Designing an antibody against the repressor NsrR

The starting design is an antibody Fv whose loops rest on a largely helical surface of NsrR, an HTH-type transcriptional repressor from a Flavobacteriales bacterium. All structures and binding outcomes here are computed, not measured.

The target sequence, possibly a single domain: MFSKACEYGIRAAMCLASFGRTDRRMSIREVAERTGSPEAFTAKVLRKLVEGGVVVSQRGPHGGFLISPEQARKIRISHIVDLIDGDSVYKGCGLGLDTCDARKPCPLHDQFAKVRADLRSMLEGTTLHDVVNGVPLDRIILKR

The starting design: VH: QVQLQESGPGLVAPSQSLSITCTVSGFSLTGNYMNWVRQPPGKGLEWLGMIKPKGSTYYNSALKSRLSISKDNSKSQVFLKMNSLHTDDTARYYCARLNANQEEYWGQGTTLTVSS VL: DIVLTQSPASLSASVGETVTITCRASGNVNKLLAWYQQKQGKSPQLLVYSASSLEDGVPSRFSGSGSGTQYSLKINSLQPEDFGSYYCQHQFSTPWTFGGGTKLEIK

This is the structural model for those sequences.
Amino acid sequence: MFSKACEYGIRAAMCLASFGRTDRRMSIREVAERTGSPEAFTAKVLRKLVEGGVVVSQRGPHGGFLISPEQARKIRISHIVDLIDGDSVYKGCGLGLDTCDARKPCPLHDQFAKVRADLRSMLEGTTLHDVVNGVPLDRIILKR
Amino acid sequence: QVQLQESGPGLVAPSQSLSITCTVSGFSLTGNYMNWVRQPPGKGLEWLGMIKPKGSTYYNSALKSRLSISKDNSKSQVFLKMNSLHTDDTARYYCARLNANQEEYWGQGTTLTVSS
Amino acid sequence: DIVLTQSPASLSASVGETVTITCRASGNVNKLLAWYQQKQGKSPQLLVYSASSLEDGVPSRFSGSGSGTQYSLKINSLQPEDFGSYYCQHQFSTPWTFGGGTKLEIK
Repeated sequence: MFSKACEYGIRAAMCLASFGRTDRRMSIREVAERTGSPEAFTAKVLRKLVEGGVVVSQRGPHGGFLISPEQARKIRISHIVDLIDGDSVYKGCGLGLDTCDARKPCPLHDQFAKVRADLRSMLEGTTLHDVVNGVPLDRIILKR
Repeated sequence: QVQLQESGPGLVAPSQSLSITCTVSGFSLTGNYMNWVRQPPGKGLEWLGMIKPKGSTYYNSALKSRLSISKDNSKSQVFLKMNSLHTDDTARYYCARLNANQEEYWGQGTTLTVSS
Repeated sequence: DIVLTQSPASLSASVGETVTITCRASGNVNKLLAWYQQKQGKSPQLLVYSASSLEDGVPSRFSGSGSGTQYSLKINSLQPEDFGSYYCQHQFSTPWTFGGGTKLEIK
């Protein structure tokens, strides 16, 4: 459903928001370790999230990445998806066909359209705070 | 500093089309949602639509068939196009950054009058 | 689409009074509701986001509250600069919508 980049983007955001509750900045290495992603891939994902204002970065030896509790209350899961995958998750064919539209509908086109509309509403209405609030740091499970 | 400035034709005849440009400075369009809102004289605010960071668009349901929003990231411009104008489309048109985890900004708006 | 019904549509009050403006949503907006102030001839300005969080620089006499489908903006001890129009807006799901507005006039 989500691309690998988007899955790791959501995990990285959850990680940063969870540790941001204690105002803790994290390095690329720390995020990569907790999300189970290579450092180079994590860096690319974090760059997109910084460009979109989801993550704040600070340079230097005491720098790192942060999502503050205030930001987490504003950030929607759909914003992360929009930055990394765009609308592709809401428009594709559930059977993996190249295209699925009214001219060339797949066998389940209308049923998948309803499921995708519900997905969009859920992602648009769920804040990052909603996801991480009240979860202890030692119980955050972001690896597969 | 952040600036949003709308620019449009001012006066347009009924049945013609509207094109308004929002020129943005102080932030990049590639990471941001941009919105259009209008306000008829003496009336309330009406959300027209948005363009998402990667270019997907969503519109006011009642106006969807007549609206088109696009952008040019390299020129820092967002465009609103509206077809088949009525006198009821007379309003002040705003571009705005309204969404998400960043500061909100509104342009000063530009007035459109639809009249013969 | 989620419809926002603001009440009252207009309100007269004196400086020093406390007023409350309400916004009812046709469906749950999960506190993803904002309040805007608009003075005549000016662009709207954000007062409250996420139902109850004050935007930086907004006086503490403003407060927002609510959950689910019912929300309120309260203005304690009205000042002369508070007269104007007020709008609620949700950002729960697209399409977004504004309430019909409340005009707050000096008595």

Numbering runs sequentially along each chain, without an antibody scheme. Heavy-chain CDR-H1 and CDR-H2 cover target His79 and the acidic stretch from Asp82 to Asp87, while CDR-H3 lies against target Lys74 and Ile75. The light-chain loops reach target Arg76, Arg120, Glu124 and Gly125. Each variant is compared with the template, the best design so far.

Problem. What follows from leucine in place of heavy-chain Asn101, alanine in place of light-chain Glu55 and arginine in place of light-chain Gln91? Asn101 hydrogen-bonds to target His79, the Gln91 backbone bonds to target Arg76, and Glu55 has no lasting contact.

Solution. The variant ranks far lower, with no reliable binding pose. Repulsion between the new arginine and target Arg76 is a possible cause.

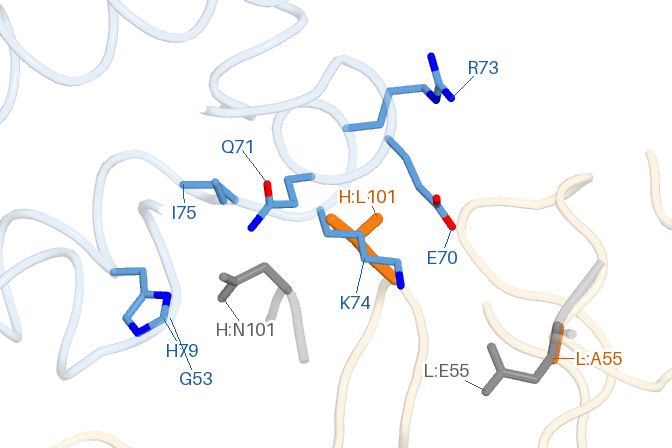
Heavy-chain Leu101 and light-chain Ala55 (orange) overlay the old side chains (gray) in the template's pose, with target Glu70, Lys74 and His79 in blue. The close-ups each come from a single predicted structure, whose polar contacts are dashed; some don't hold up in repeat predictions, and the text doesn't count them.

Problem. What about leucine in place of heavy-chain Gly31, with isoleucine, phenylalanine and arginine in place of light-chain Leu32, Ser93 and Thr94? Leu32 rests on target Arg76 and Gly125, and Thr94 hydrogen-bonds to target Arg120 and Glu124. The others only graze the surface.

Solution. These mutations are predicted to impair binding severely. No dependable complex emerges, so lost hydrogen bonds at light-chain position 94 are only a guess at the cause.

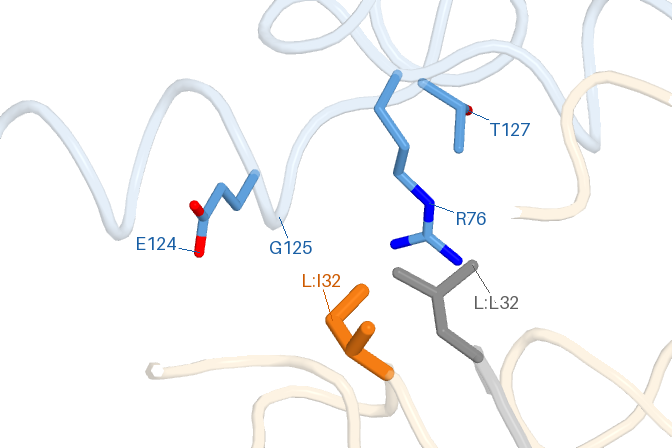
Isoleucine replaces light-chain Leu32 near target Arg76 and Gly125.

Problem. Suppose we put tyrosine and leucine in place of heavy-chain Gly31 and Asn101, and asparagine in place of light-chain Ser93? Gly31 skims target Glu51 and Leu83, Asn101 meets target Lys74, Ile75 and His79, and Ser93 brushes target Glu124.

Solution. This variant ranks higher and becomes the template. Tyr31 lies against target Lys48, Glu51 and Leu83, while Leu101 keeps the old neighbours and adds target Gly53 and Val54. Asn93 stays peripheral. Burying more nonpolar surface probably outweighs hydrogen bonds lost elsewhere.

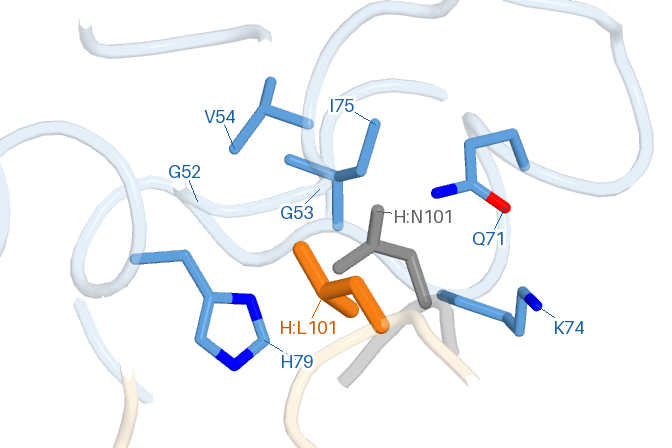
Leucine replaces heavy-chain Asn101 among target Val54, Ile75 and His79.

Problem. How do arginine, threonine and serine fare in place of heavy-chain Tyr33, Lys54 and Ala100, with alanine in place of light-chain Ser53? Tyr33 leans on target His79 and hydrogen-bonds to Asp82, and Lys54 follows target Ile84 to Gly86. The others lack stable partners.

Solution. Binding is predicted to be much weaker, and the antibody cannot be placed with confidence. Losing the tyrosine's fit may matter, although no mutation is tested alone.

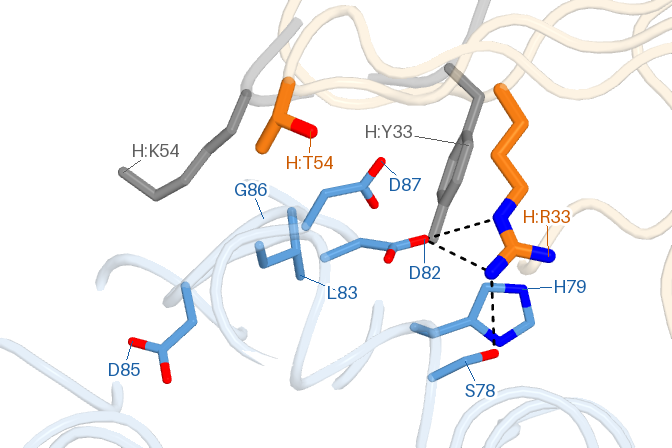
Arginine and threonine replace heavy-chain Tyr33 and Lys54 near target His79, Asp82 and Asp85.

Problem. What happens with histidine in place of heavy-chain Tyr33 and asparagine in place of light-chain Phe92? The tyrosine contacts target His79 and Asp82, and the phenylalanine covers target Gly125.

Solution. The pair is expected to reduce affinity sharply. His33 still bonds to target Asp82 but leaves His79, and Asn92 hardly reaches the target. Keeping that hydrogen bond is apparently not enough.

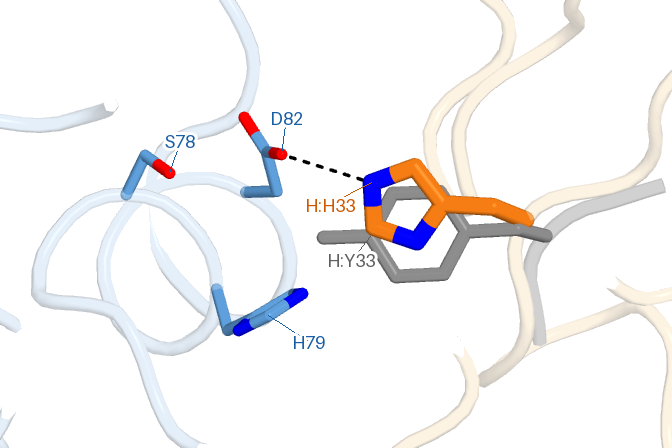
Histidine replaces heavy-chain Tyr33 beside target His79 and Asp82.

Problem. What of lysine and leucine in place of heavy-chain Thr30 and Pro53, with aspartate and serine in place of light-chain Ser53 and Thr94? Pro53 touches target Leu83, Thr94 now only brushes target Glu124, and the others hold no contact.

Solution. The set is predicted to improve binding and is carried forward. Leu53 sits against target Asp82 and Leu83, bonding to Asp82 through its backbone, plausibly because leucine has the amide hydrogen that proline lacks. Asp53 forms a salt bridge with target Arg73, Ser94 hydrogen-bonds to target Arg120 and Glu124, and Lys30 stays free. Any of these new contacts could contribute.

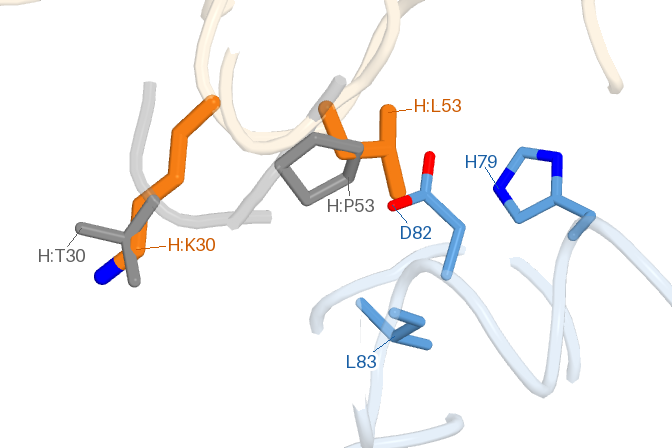
Leucine and lysine replace heavy-chain Pro53 and Thr30, shown with target Asp82 and Leu83.

Problem. Where do we land with arginine and asparagine in place of heavy-chain Lys52 and Gln102, and alanine in place of light-chain Phe92? Lys52 pairs with target Glu124, Phe92 contacts target Gly125, and Gln102 is unengaged.

Solution. The ranking is essentially unchanged, so the template stays. Arg52 keeps the salt bridge but approaches the positive target Arg120, and Ala92 makes only glancing contact. The phenylalanine ring seems dispensable in this combination.

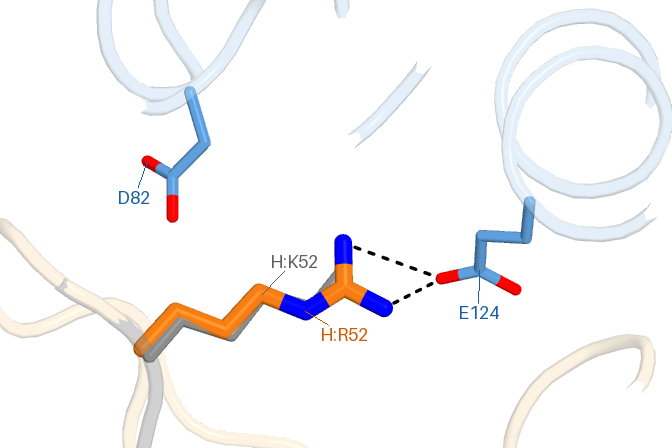
Arginine replaces heavy-chain Lys52 near target Asp82 and Glu124.

Problem. What if proline returns in place of heavy-chain Leu53, with glycine and valine in place of light-chain Tyr49 and Ser94? Leu53 bonds to target Asp82, the framework residue Tyr49 rests on target Lys74, and Ser94 bonds to target Arg120 and Glu124.

Solution. This is expected to hurt. All those contacts disappear, though Pro53 still touches target Leu83. Removing a backbone donor, a ring and a hydroxyl together offers several plausible causes.

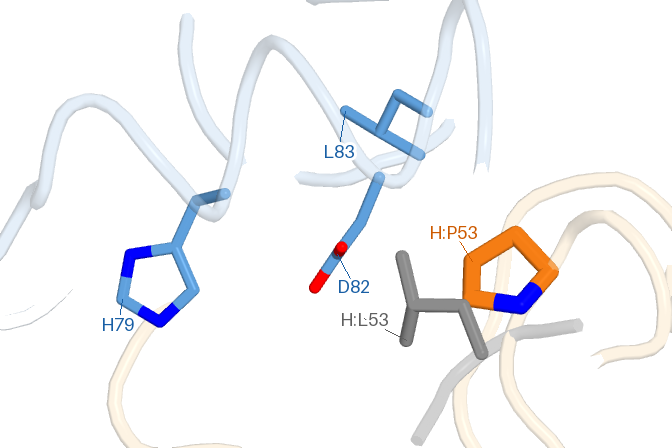
Proline replaces heavy-chain Leu53 beside target Asp82 and Leu83.

Problem. How about histidine, leucine and phenylalanine in place of heavy-chain Tyr31, Asn99 and Leu101, plus lysine in place of light-chain Ser94? Tyr31 bonds to target Glu51, Asn99 grazes target Arg76, Leu101 covers target Val54 and Ile75, and Ser94 bonds to target Arg120 and Glu124.

Solution. Predicted binding holds about level, and the template is retained. His31 bonds to the backbone of target Glu51, Leu99 meets target Arg76, Phe101 occupies the same nonpolar patch, and Lys94 forms a salt bridge with target Glu124. These look like roughly even trades.

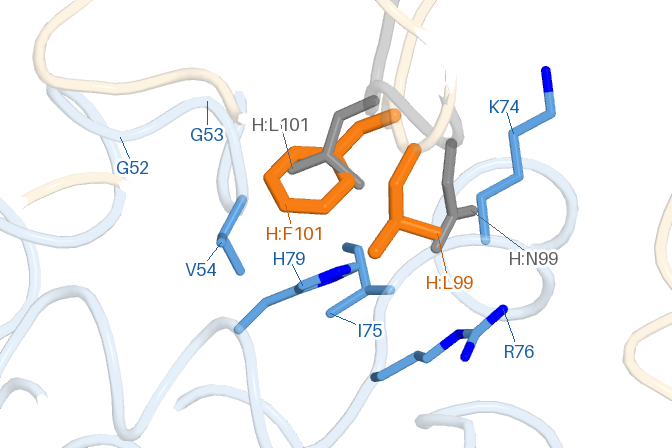
Phenylalanine and leucine replace heavy-chain Leu101 and Asn99 near target Val54, Ile75 and Arg76.

Problem. What do lysine and proline do in place of heavy-chain Tyr31 and Ala100? Tyr31 covers target Glu51, Gly52 and Leu83, while Ala100 skims target Lys74.

Solution. The variant ranks lower. Lys31 scarcely reaches target Glu51 despite their opposite charges, Pro100 remains marginal, and heavy-chain Leu101 slips off target Gly53 and Val54. Lost packing is the likely cost.

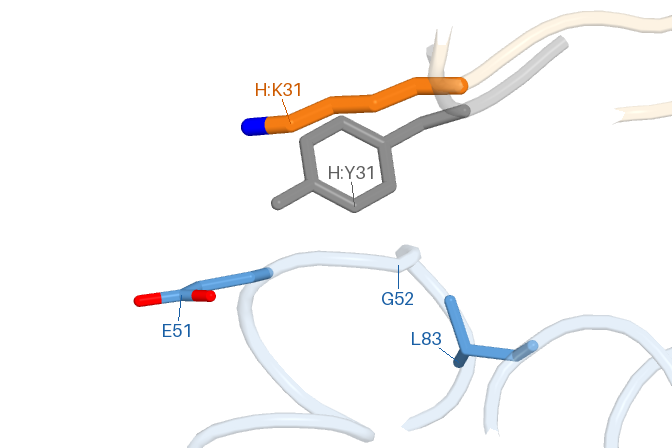
Lysine replaces heavy-chain Tyr31 near target Glu51, Gly52 and Leu83.

Problem. What comes of glutamine, threonine and aspartate in place of light-chain Asn30, Ser50 and Phe92? Asn30 hydrogen-bonds to target Gly125 and Asp130, Ser50 brushes target Arg73, and Phe92 shares a backbone hydrogen bond with target Gly125.

Solution. Expected affinity falls steeply. The new residues make only faint contact. Lost hydrogen bonds probably contribute, and aspartate may be poorly suited to the neighbourhood of target Glu124.

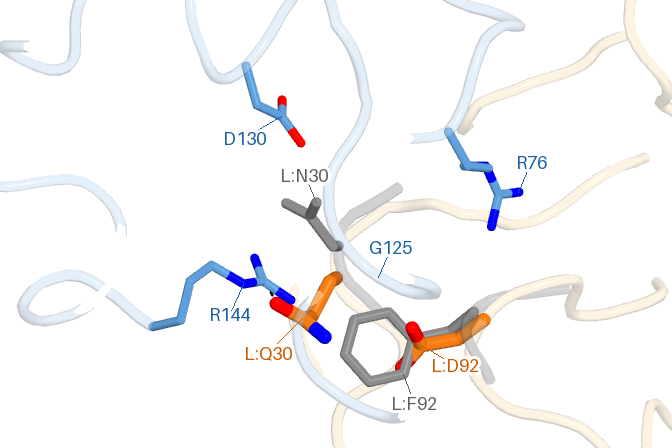
Aspartate and glutamine replace light-chain Phe92 and Asn30 near target Arg76, Gly125 and Asp130.

Problem. And aspartate and phenylalanine in place of heavy-chain Tyr33 and Leu53? Both old residues hydrogen-bond to target Asp82, and Leu53 also touches target Leu83.

Solution. This variant is predicted to bind far more weakly, and its pose is uncertain. A carboxylate facing target Asp82 would plausibly be repelled, though the bulkier Phe53 may share the blame.

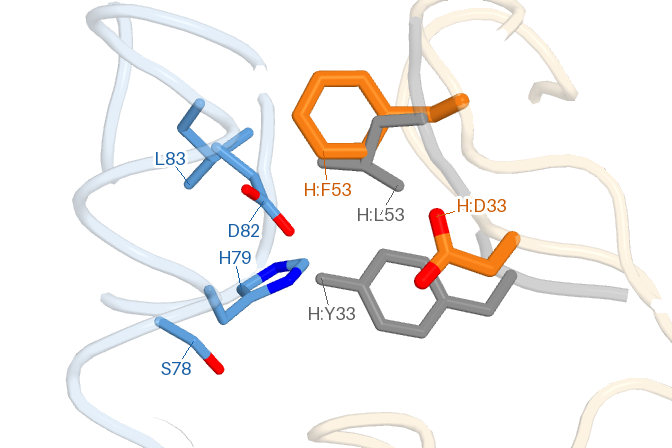
Aspartate and phenylalanine replace heavy-chain Tyr33 and Leu53 near target His79, Asp82 and Leu83.

Problem. What is the effect of alanine and leucine in place of light-chain Glu55 and Pro95? Neither old residue touches the target consistently.

Solution. The pair is expected to enhance affinity and joins the template. Neither new residue holds a target contact, so direct interactions do not explain the gain. Elsewhere, heavy-chain Tyr33 regains target His79, heavy-chain Lys52 switches from target Glu124 to Asp82, and heavy-chain Leu53 releases that aspartate. The interface may be settling differently.

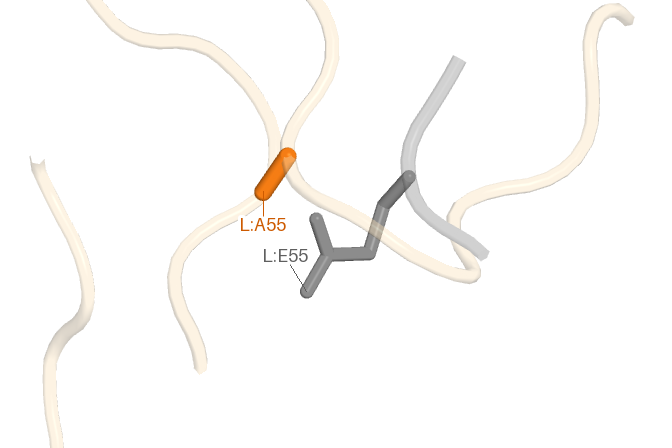
Alanine replaces light-chain Glu55, with no target residue near enough to draw.

Problem. Suppose isoleucine and histidine stand in place of heavy-chain Ser56 and Asn99, and phenylalanine and leucine in place of light-chain Leu32 and Phe92? Ser56 hydrogen-bonds to target Asp87, Asn99 grazes target His79, and Leu32 and Phe92 now rest on target Glu124 and Ser121, respectively.

Solution. The result ranks far below the template. His99 bonds to target His79, Phe32 spreads over target Arg76, Gly125 and Thr127, and Leu92 meets target Glu124. Ile56, however, covers target Asp87 without bonding to it, and shielding a charge with a nonpolar group may be costly.

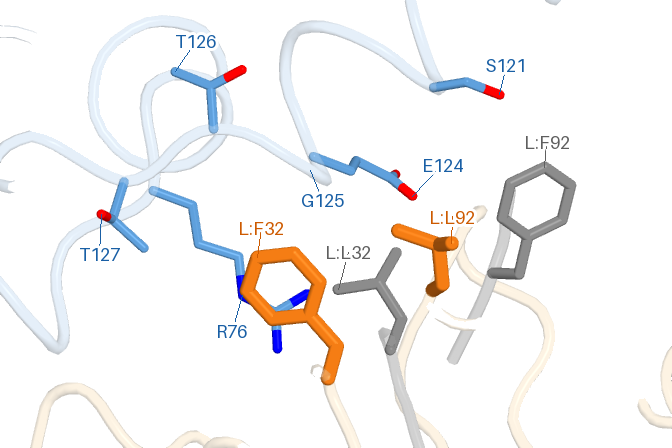
Phenylalanine and leucine replace light-chain Leu32 and Phe92 near target Arg76, Ser121 and Glu124.

Problem. How do tryptophan, histidine and glutamine compare in place of heavy-chain Tyr31, Lys54 and Leu101? Tyr31 bonds to target Glu51, Lys54 bonds to the backbone of target Ile84, and Leu101 lies against target Gln71, Lys74 and Ile75.

Solution. They are expected to hurt badly. Trp31 touches target Glu51 without the hydrogen bond, His54 shifts to the backbone of target Asp82 and Leu83, and Gln101 sets a polar amide against target Ile75. Each could be a poorer match.

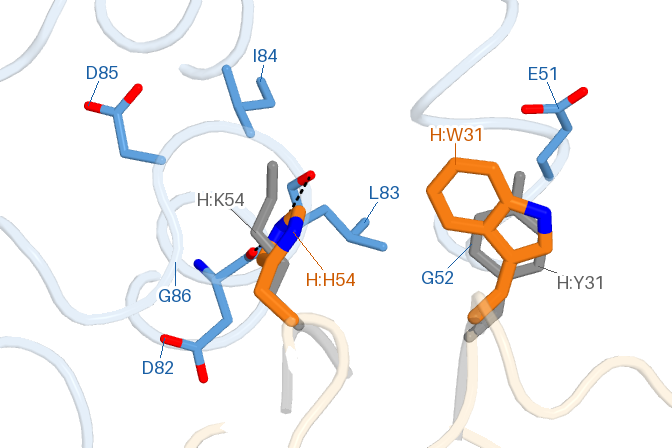
Tryptophan and histidine replace heavy-chain Tyr31 and Lys54 near target Glu51, Leu83 and Gly86.

Problem. What about isoleucine in place of heavy-chain Tyr33, with serine and leucine in place of light-chain Asn30 and Ser50? Tyr33 hydrogen-bonds to target His79 and Asp82, Asn30 to the backbone of target Ser121, and Ser50 to target Arg76.

Solution. Much weaker binding is predicted. Ile33 loses hold of the target, Ser30 only skims it, and Leu50 touches target Arg76 without bonding. The missing hydrogen bonds and ring contacts likely explain the drop.

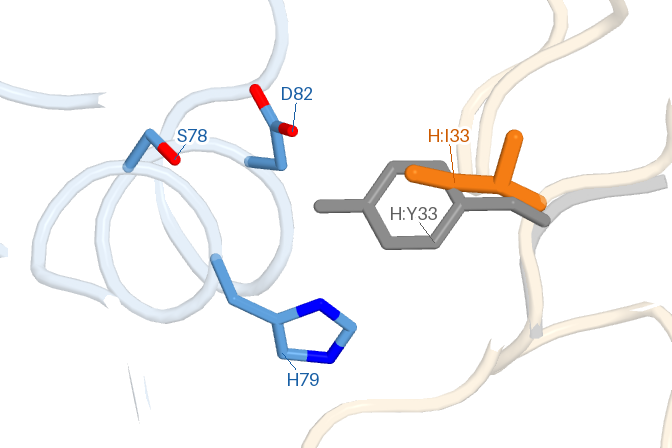
Isoleucine replaces heavy-chain Tyr33 near target His79 and Asp82.

Problem. What results from aspartate and glycine in place of heavy-chain Tyr33 and Leu53, and threonine in place of both heavy-chain Tyr58 and Ala100? Tyr33, Leu53 and Ala100 surround target His79, Tyr33 also bonds to target Asp82, and Tyr58 bonds to target Asp87 and Arg120.

Solution. The variant ranks far lower and yields no trustworthy pose. Stripping away large side chains while bringing an acid toward target Asp82 is a plausible explanation.

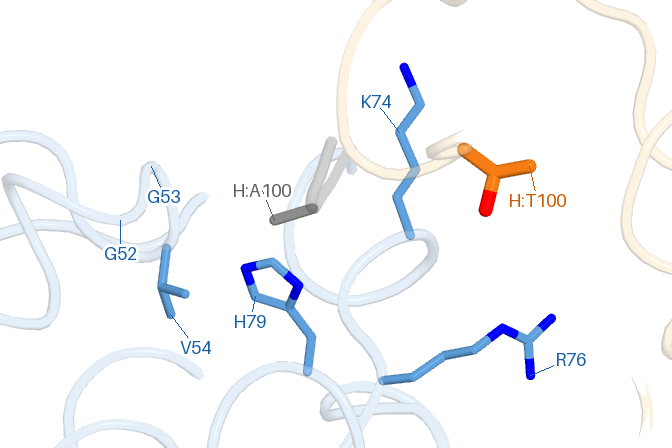
Threonine in place of heavy-chain Ala100 is overlaid on the template's pose near target Lys74, Arg76 and His79.

The best design overall is the template that gains light-chain Ala55 and Leu95. It also carries heavy-chain Lys30, Tyr31, Leu53 and Leu101, and light-chain Asp53, Asn93 and Ser94. It ranks far higher than the start, and its interface is modelled with confidence.

Its sequence: VH: QVQLQESGPGLVAPSQSLSITCTVSGFSLKYNYMNWVRQPPGKGLEWLGMIKLKGSTYYNSALKSRLSISKDNSKSQVFLKMNSLHTDDTARYYCARLNALQEEYWGQGTTLTVSS VL: DIVLTQSPASLSASVGETVTITCRASGNVNKLLAWYQQKQGKSPQLLVYSASDLADGVPSRFSGSGSGTQYSLKINSLQPEDFGSYYCQHQFNSLWTFGGGTKLEIK

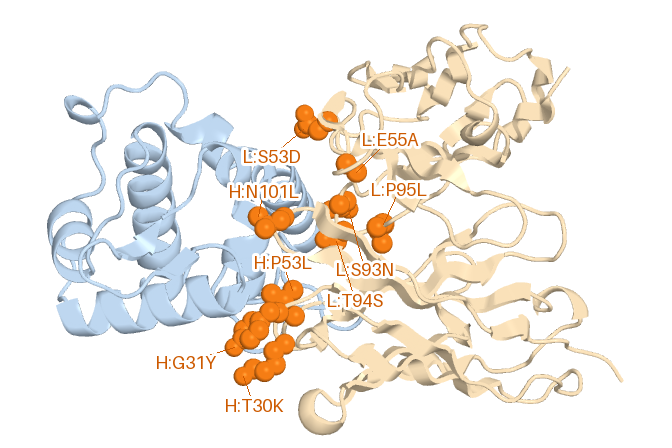
The final complex shows the target in pale blue, the antibody in pale orange and the mutated side chains as orange spheres.

What does this target want? The predictions favor tyrosine at heavy-chain position 33, offering a ring and a hydroxyl to target His79 and Asp82. Every variant replacing it ranks far lower, although each carries other mutations. They also favor a hydrogen-bonding ring, tyrosine or perhaps histidine, at heavy-chain position 31 by target Glu51. Nonpolar side chains suit heavy-chain position 101 by target Ile75, where leucine or phenylalanine fits, and heavy-chain position 53, where leucine meets target Leu83.

Around the target's charges, the predictions favor polar partners: heavy-chain Lys52 for target Asp82, heavy-chain Ser56 and Tyr58 for target Asp87, and light-chain Asn93 and Ser94 for target Arg120 and Glu124. With the caution that mutations come in groups, they argue for keeping heavy-chain Lys54 and light-chain Asn30 and Leu32, and against placing an acid opposite target Asp82 or trading hydrogen-bonding hydroxyls for purely nonpolar side chains.